User: The target is Pyrrolo-quinoline quinone repeat domain-containing protein, possibly one domain of it.

Target sequence: MVDDTVYVGSYDNSVYALDAVTGMQRWHFETDGGVVSSPAVVDGTVYVGSFDNSVYALDAVTGTQQWRFETHDSVESSPAVVDGTVYIGSNDNYVYALDTATGKQQWCFETDDEVESSPAVVDGTVYVGSHDNSVYALGDGD

Starting antibody Fv, each chain numbered sequentially: VH: EVQLVQSGPELKKPGASVKVSCKASGYTFTNYIMNWVRQAPGQGLEWMGWINTATGEPTYADDFKGRFVFSLDTSVSTAYLQISSLKAEDTAVYYCERESISGNWGQGTLVTVSS VL: DIQVTQSPSSLSASVGDRVTITCITSTDVFRQINWYQQKPGKVPKLLISGAKYLQPGVPSRFSGSGSGTDFTLTISSLQPEDVATYYCLQDFGLSFTFGQGTKVEIK

The predicted pose of the binder on its target:
Amino acid sequence: MVDDTVYVGSYDNSVYALDAVTGMQRWHFETDGGVVSSPAVVDGTVYVGSFDNSVYALDAVTGTQQWRFETHDSVESSPAVVDGTVYIGSNDNYVYALDTATGKQQWCFETDDEVESSPAVVDGTVYVGSHDNSVYALGDGD
Amino acid sequence: EVQLVQSGPELKKPGASVKVSCKASGYTFTNYIMNWVRQAPGQGLEWMGWINTATGEPTYADDFKGRFVFSLDTSVSTAYLQISSLKAEDTAVYYCERESISGNWGQGTLVTVSS
Amino acid sequence: DIQVTQSPSSLSASVGDRVTITCITSTDVFRQINWYQQKPGKVPKLLISGAKYLQPGVPSRFSGSGSGTDFTLTISSLQPEDVATYYCLQDFGLSFTFGQGTKVEIK
């Protein structure tokens, strides 16, 4: 039987994996900053942003880091994961599209202010708000 | 404070082996990849490859596949570069560098290969 | 592998001159270019990351620009302490690549 696990970020700089029934910690992963990003879990991998400026991919069972992608400011945005791509905003004013397997940047898009909002993906279009008072609709390749 | 402290200079004969260490402190060692960079005397910087400190998986630049081996001891937050079958052209300063936007470099390790 | 061509290989300029160093990559690296300064006998020092983000403590006369394949490092008013070799690095791919370096000297 596959156990249900809840993944949560903490201001104590860690991502916790907890048993959904008992609340017992299965693992934790320490970043170098607070974690206010809500983890996304797809195909056995946990994706999350941190105030240490990074996006992390962690093995959902073990908590082992699979990759890390560093931005130039804290990552408060919660990731959206669609079709092998992680979409996430950063307080460095960019929206990033990262390959789920490698963390390699596929593209980025500069807005005029911080991107704290969490992306939504509808029919291949990424929608994201920026503190520049705009909502952006971003397609493939741009 | 992030620090990368490398082992001291080495004087070796052709055909010998050398192992350079890079001890990290001041951060979560397994959260950042470690690069290795070579600089031969009077030459530019050459990226040799990196090691994923979380998984132990190395990636080597094409010119460094073979005699160059990256490894780790995560229990002491240390990365290693081993060079086997040393040649005169391996004479260089070898740097470890934590991949980050803050630019953290080791002090460099001079390896001299001389008959 | 992503090739990086840095130019010029050396330059000589007067104090106060504007100095421009370029890097051109063989494929789009978006803004994944870092610039380093290495003074003789010293460890390389990161000046600029992400094409344009100036490191703390680096004088404001240094700036970076560009995206895609064409990148520049500019010293708006060259100073004696800027005598060094400058390198760009692409860190977009799975295999990173340094430019060959630009040696900057005072006339």

Expert: All structures and binding effects here are computational predictions, not experimental measurements.

User: With H:Asn52Leu/L:Arg31Leu (H: and L: mark the binder's heavy and light chains; target residues are unprefixed), is binding tightened or loosened?

Expert: Greatly loosened, by prediction, so the starting design stays. L:Arg31, in CDR-L1, forms a salt bridge with Asp92, hydrogen-bonds to His72 and Tyr96, and lies against Tyr94 and Tyr96. H:Asn52, in CDR-H2, only grazes Gln66. The variant cannot be placed reliably. Losing arginine's polar bonds is a plausible cause, but the substitutions are not separated.

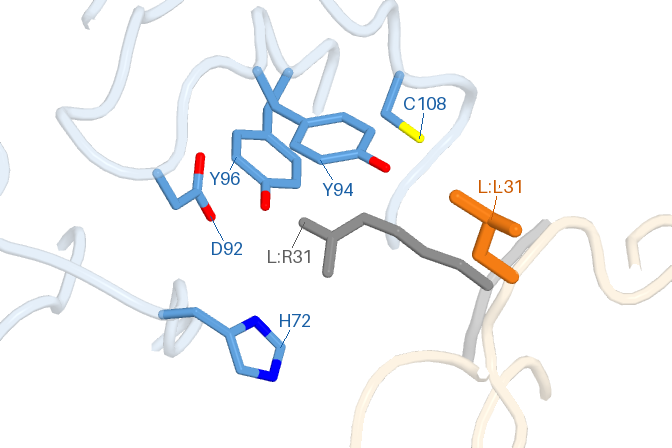
L:Arg31Leu overlaid on the earlier pose, old side chain gray, new orange, and target residues including His72, Asp92 and Tyr96 blue. In every panel, a dashed line is a polar contact in that particular model; only those that persist from model to model count as bonds in the text.

User: Is H:Tyr32Phe/L:Arg31Tyr worse at binding than the running best?

Expert: Yes, it is predicted to be worse, and is dropped. H:Tyr32, in CDR-H1, rests against Asp32 and Arg68 and hydrogen-bonds to Asp32. Phenylalanine lacks its hydroxyl, while tyrosine cannot replace L:Arg31's salt bridge. Either could matter, as no dependable model of the complex emerges.

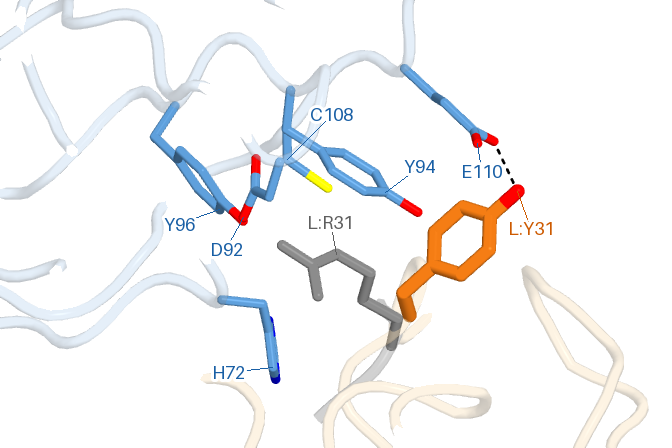
L:Arg31Tyr near His72, Asp92, Tyr94 and Tyr96.

User: In terms of binding, is H:Asn31Arg an improvement or a regression?

Expert: A predicted improvement, making it the running best. This CDR-H1 position keeps its hydrogen bond to Glu30's backbone, its own backbone bonds to Gln65 and Arg68, and its packing against Tyr56. Arginine trades Phe29 packing for Thr31 and Arg68 and adds a salt bridge to Asp32, probably the main benefit of its length and charge. H:Tyr32 loses its Asp32 bond, while H:Asn52 gains one to Gln66's backbone.

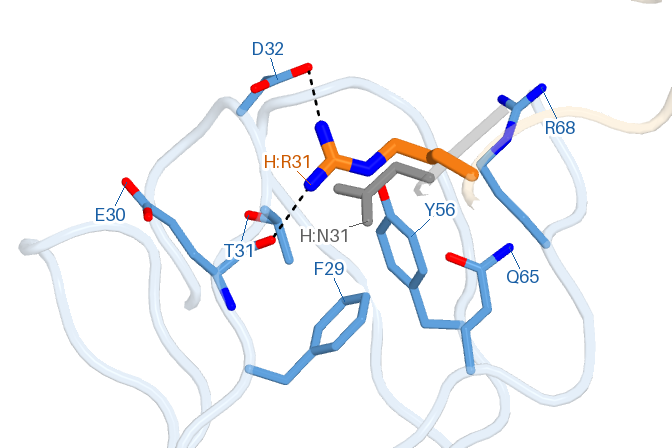
H:Asn31Arg near Glu30, Asp32, Tyr56 and Arg68.

User: What's the effect of H:Arg31Gln/H:Ile101Val on binding?

Expert: Negative, and strongly so in the prediction; neither substitution is kept. Glutamine removes the charge facing Asp32. Valine shortens H:Ile101, the CDR-H3 residue that sits against Glu70 and His72 and bonds to Glu70 through its backbone. The variant's placement is too uncertain to show what survives.

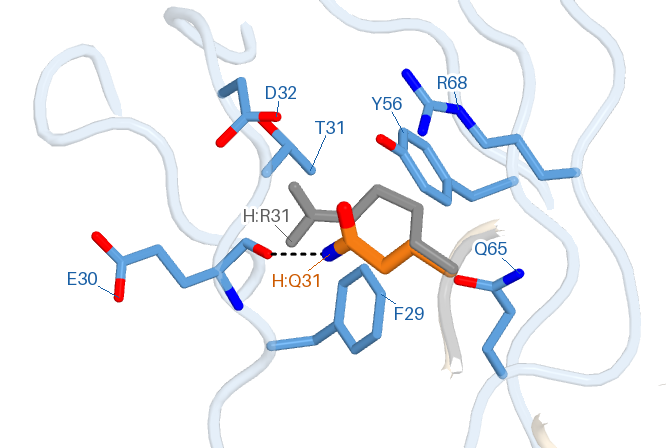
H:Arg31Gln near Glu30, Asp32, Tyr56 and Arg68.

User: Rate H:Tyr32Ile as positive, negative or null for affinity.

Expert: Strongly negative, the prediction says, so tyrosine stays. Its ring lies against Arg68, whereas the isoleucine variant has no trustworthy binding orientation. A flat aromatic face may suit arginine better than a branched aliphatic side chain does.

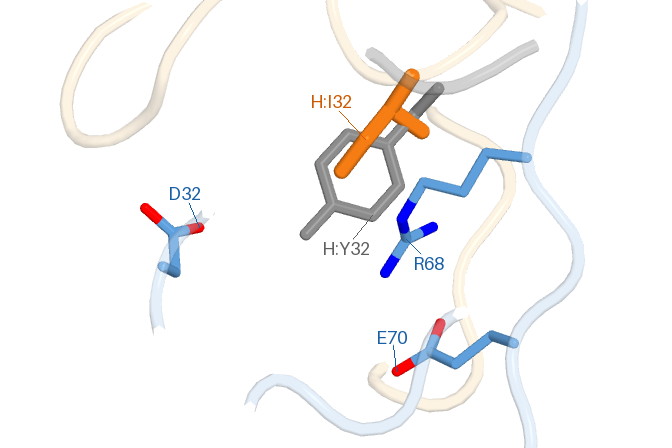
H:Tyr32Ile near Asp32, Arg68 and Glu70.

User: Were the binder to carry L:Arg31His/L:Leu94Ile, how would it fare?

Expert: It is expected to bind better, and both substitutions carry forward. Histidine keeps the packing against Tyr94 and Tyr96 and the hydrogen bond to Tyr96, giving up His72, Cys108 and the Asp92 salt bridge. That bridge therefore seems dispensable, and a compact polar ring may suit these tyrosines. In CDR-L3, L:Leu94 packs against Lys104, which isoleucine only brushes. Neither substitution can be credited alone.

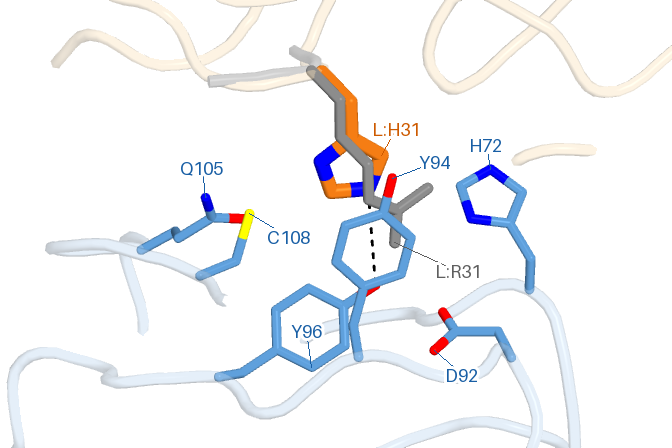
L:Arg31His near His72, Asp92, Tyr94 and Tyr96.

User: With L:Phe92Leu, is binding tightened or loosened?

Expert: Loosened, as modelled, so phenylalanine remains. Its ring in CDR-L3 spans Gln105 and Gln106, while leucine reaches only Gln105. The backbones of L:Asp91 and L:Gly93 also lose their hydrogen bonds to Lys104, although L:Ile94 now packs there. The larger ring may help seat the loop.

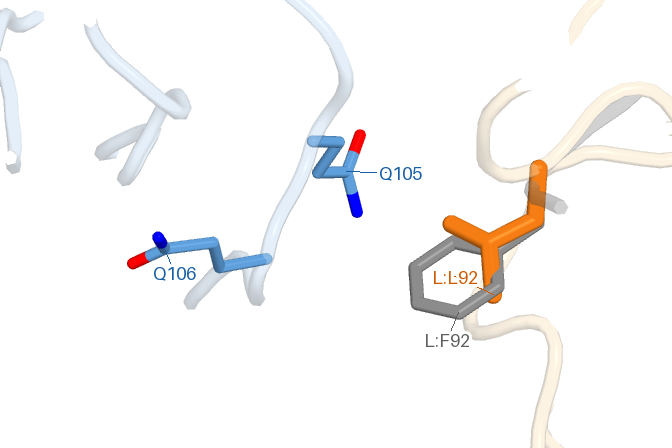
L:Phe92Leu near Gln105 and Gln106.

User: Is H:Ile101Val alone worse at binding than the running best?

Expert: Yes, computed binding is worse, and the variant is set aside. Isoleucine's packing against Glu70 and His72 and its backbone bond to Glu70 dwindle to a glancing Glu70 contact. Valine is just one carbon smaller, but that reach apparently helps hold CDR-H3 against the target.

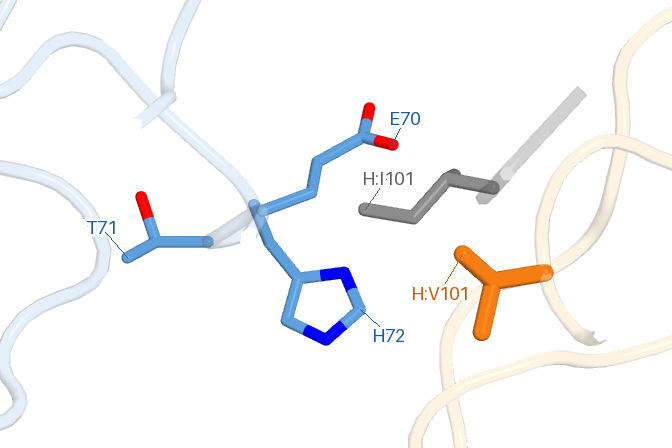
H:Ile101Val near Glu70, Thr71 and His72.

User: Is H:Tyr32Asp an improvement or a regression for binding?

Expert: A predicted regression, leaving the running best unchanged. Aspartate replaces tyrosine's packing against Arg68 with a salt bridge to it. Charged groups must shed water to pair, so the bridge may not repay the loss of the ring.

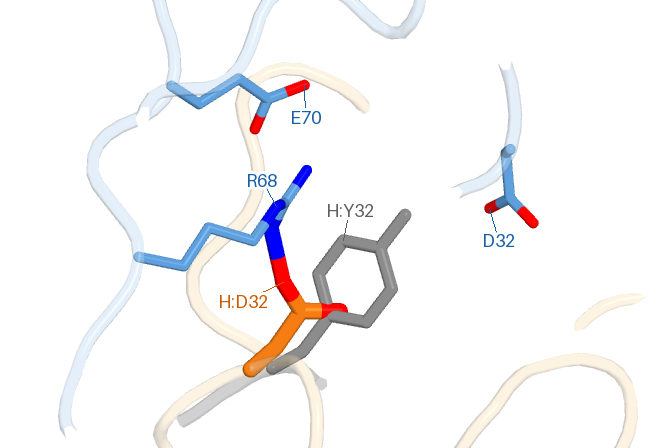
H:Tyr32Asp near Asp32, Arg68 and Glu70.

User: Briefly, what's the effect of H:Glu99Asp/H:Ile101Lys on binding?

Expert: Very negative, as computed, and both CDR-H3 substitutions are discarded. H:Glu99 hardly contacts Arg68 in the running best; aspartate forms a salt bridge with it but sits near the like-charged Glu70. Lysine still lies against Glu70, yet loses isoleucine's backbone bond and His72 contact. Repulsion and poorer fit could both contribute.

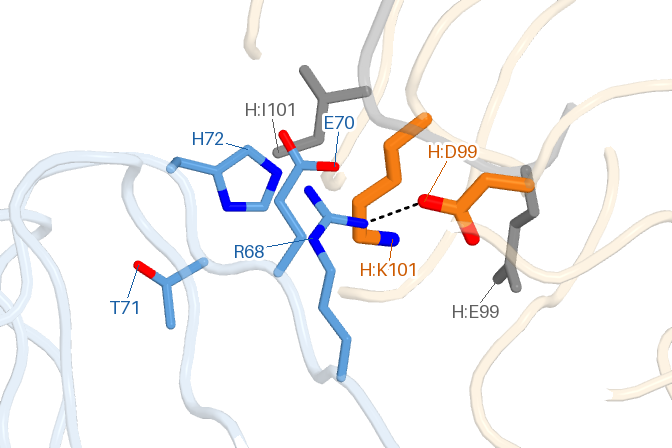
H:Glu99Asp/H:Ile101Lys near Arg68, Glu70, Thr71 and His72.

User: Rate L:Tyr53Leu as positive, negative or null for affinity.

Expert: Negative by a large predicted margin, so it is not adopted. Both side chains at this CDR-L2 position touch His72, but with leucine the L:Ser49 hydrogen bond to His72, the L:Lys52 salt bridge to Glu110 and the L:Asp91 backbone bond to Lys104 disappear. Tyrosine's ring may position the surrounding light chain.

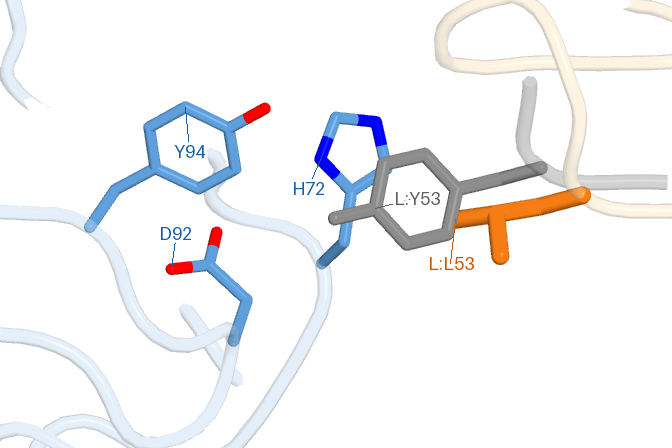
L:Tyr53Leu near His72, Asp92 and Tyr94.

User: Were the binder to carry H:Arg31Gln alone, how would it fare?

Expert: It is expected to bind far worse, so arginine stays. Glutamine keeps the Glu30 and Gln65 hydrogen bonds and touches Phe29, but loses the Asp32 salt bridge and the packing against Thr31, Tyr56 and Arg68. H:Ile101's bond to Glu70 also goes. H:Tyr32 regains its Asp32 bond, apparently a poor replacement for arginine's charge and reach.

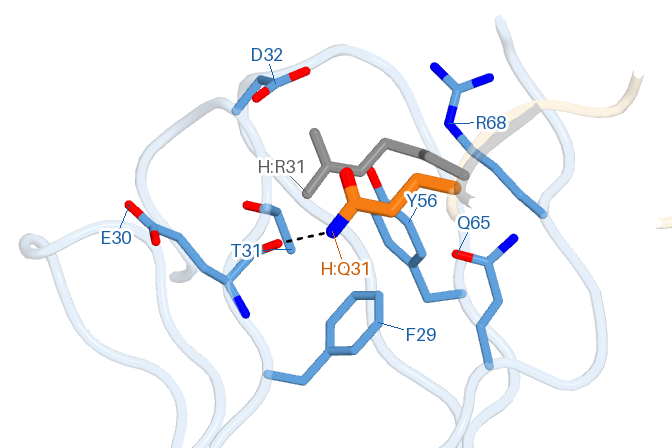
H:Arg31Gln near Phe29, Glu30, Asp32 and Gln65.

User: With L:Asp91Pro, is binding tightened or loosened?

Expert: Tightened, according to the prediction, and this becomes the running best. Both residues bond to Lys104 through the backbone, so the direct contact does not explain the gain. New hydrogen bonds appear elsewhere, from H:Ser100 to Glu70 and from L:Gln32 to Gln105. Proline may stiffen CDR-L3 in a useful shape.

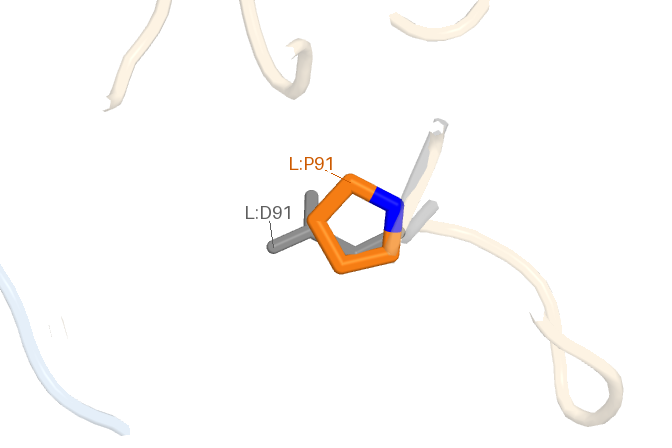
L:Asp91Pro, with no target residue close enough to be drawn.

User: Is H:Ile33Asp/L:Phe96Tyr worse at binding than the running best?

Expert: No, it is predicted to be better, and both substitutions are kept. L:Phe96, in CDR-L3, only skims Lys104, while tyrosine, with its added hydroxyl, hydrogen-bonds to it. The backbone bonds from L:Pro91 and L:Gly93 to Lys104 are lost. Neither H:Ile33 nor its replacement in CDR-H1 contacts the target steadily, but an indirect contribution remains possible.

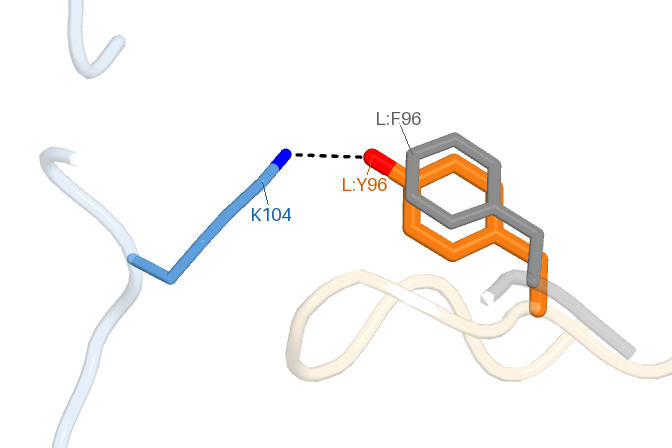
L:Phe96Tyr near Lys104.

User: Which design is best overall?

Expert: The one carrying H:Asn31Arg/H:Ile33Asp/L:Arg31His/L:Asp91Pro/L:Leu94Ile/L:Phe96Tyr. It is predicted to bind far better than the start, with a confidently modelled interface.

Its sequence: VH: EVQLVQSGPELKKPGASVKVSCKASGYTFTRYDMNWVRQAPGQGLEWMGWINTATGEPTYADDFKGRFVFSLDTSVSTAYLQISSLKAEDTAVYYCERESISGNWGQGTLVTVSS VL: DIQVTQSPSSLSASVGDRVTITCITSTDVFHQINWYQQKPGKVPKLLISGAKYLQPGVPSRFSGSGSGTDFTLTISSLQPEDVATYYCLQPFGISYTFGQGTKVEIK

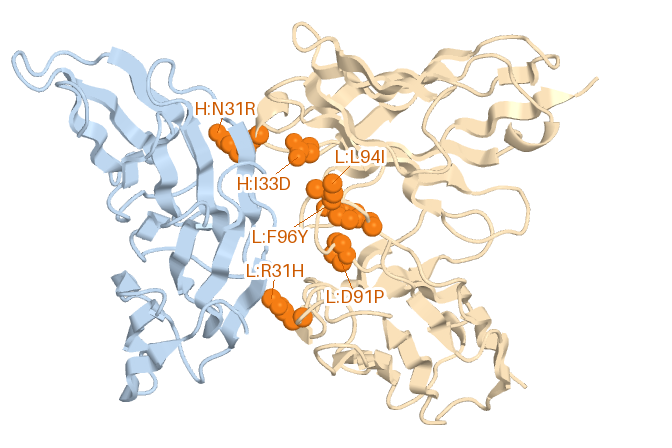
The final complex, target pale blue and binder pale orange, with substituted side chains as orange spheres.

User: What does this target want from a binder?

Expert: The predictions favor a long, positive arginine at H:31 for Asp32, an aromatic ring at H:32 against Arg68, and isoleucine's hydrophobic reach at H:101 over Glu70 and His72. In the light chain, they favor aromatics at L:53 against His72 and at L:92 against Gln105, plus proline at L:91. Hydrogen-bonding rings also appear suitable, histidine at L:31 for Tyr96 and tyrosine at L:96 for Lys104, though each is seen only with another substitution.

They argue against trading the rings at H:32, L:53 or L:92 for aliphatic side chains, shortening H:101, or neutralizing H:31. A new salt bridge to Arg68 seems a poor bargain if it costs aromatic packing or puts an acid beside Glu70.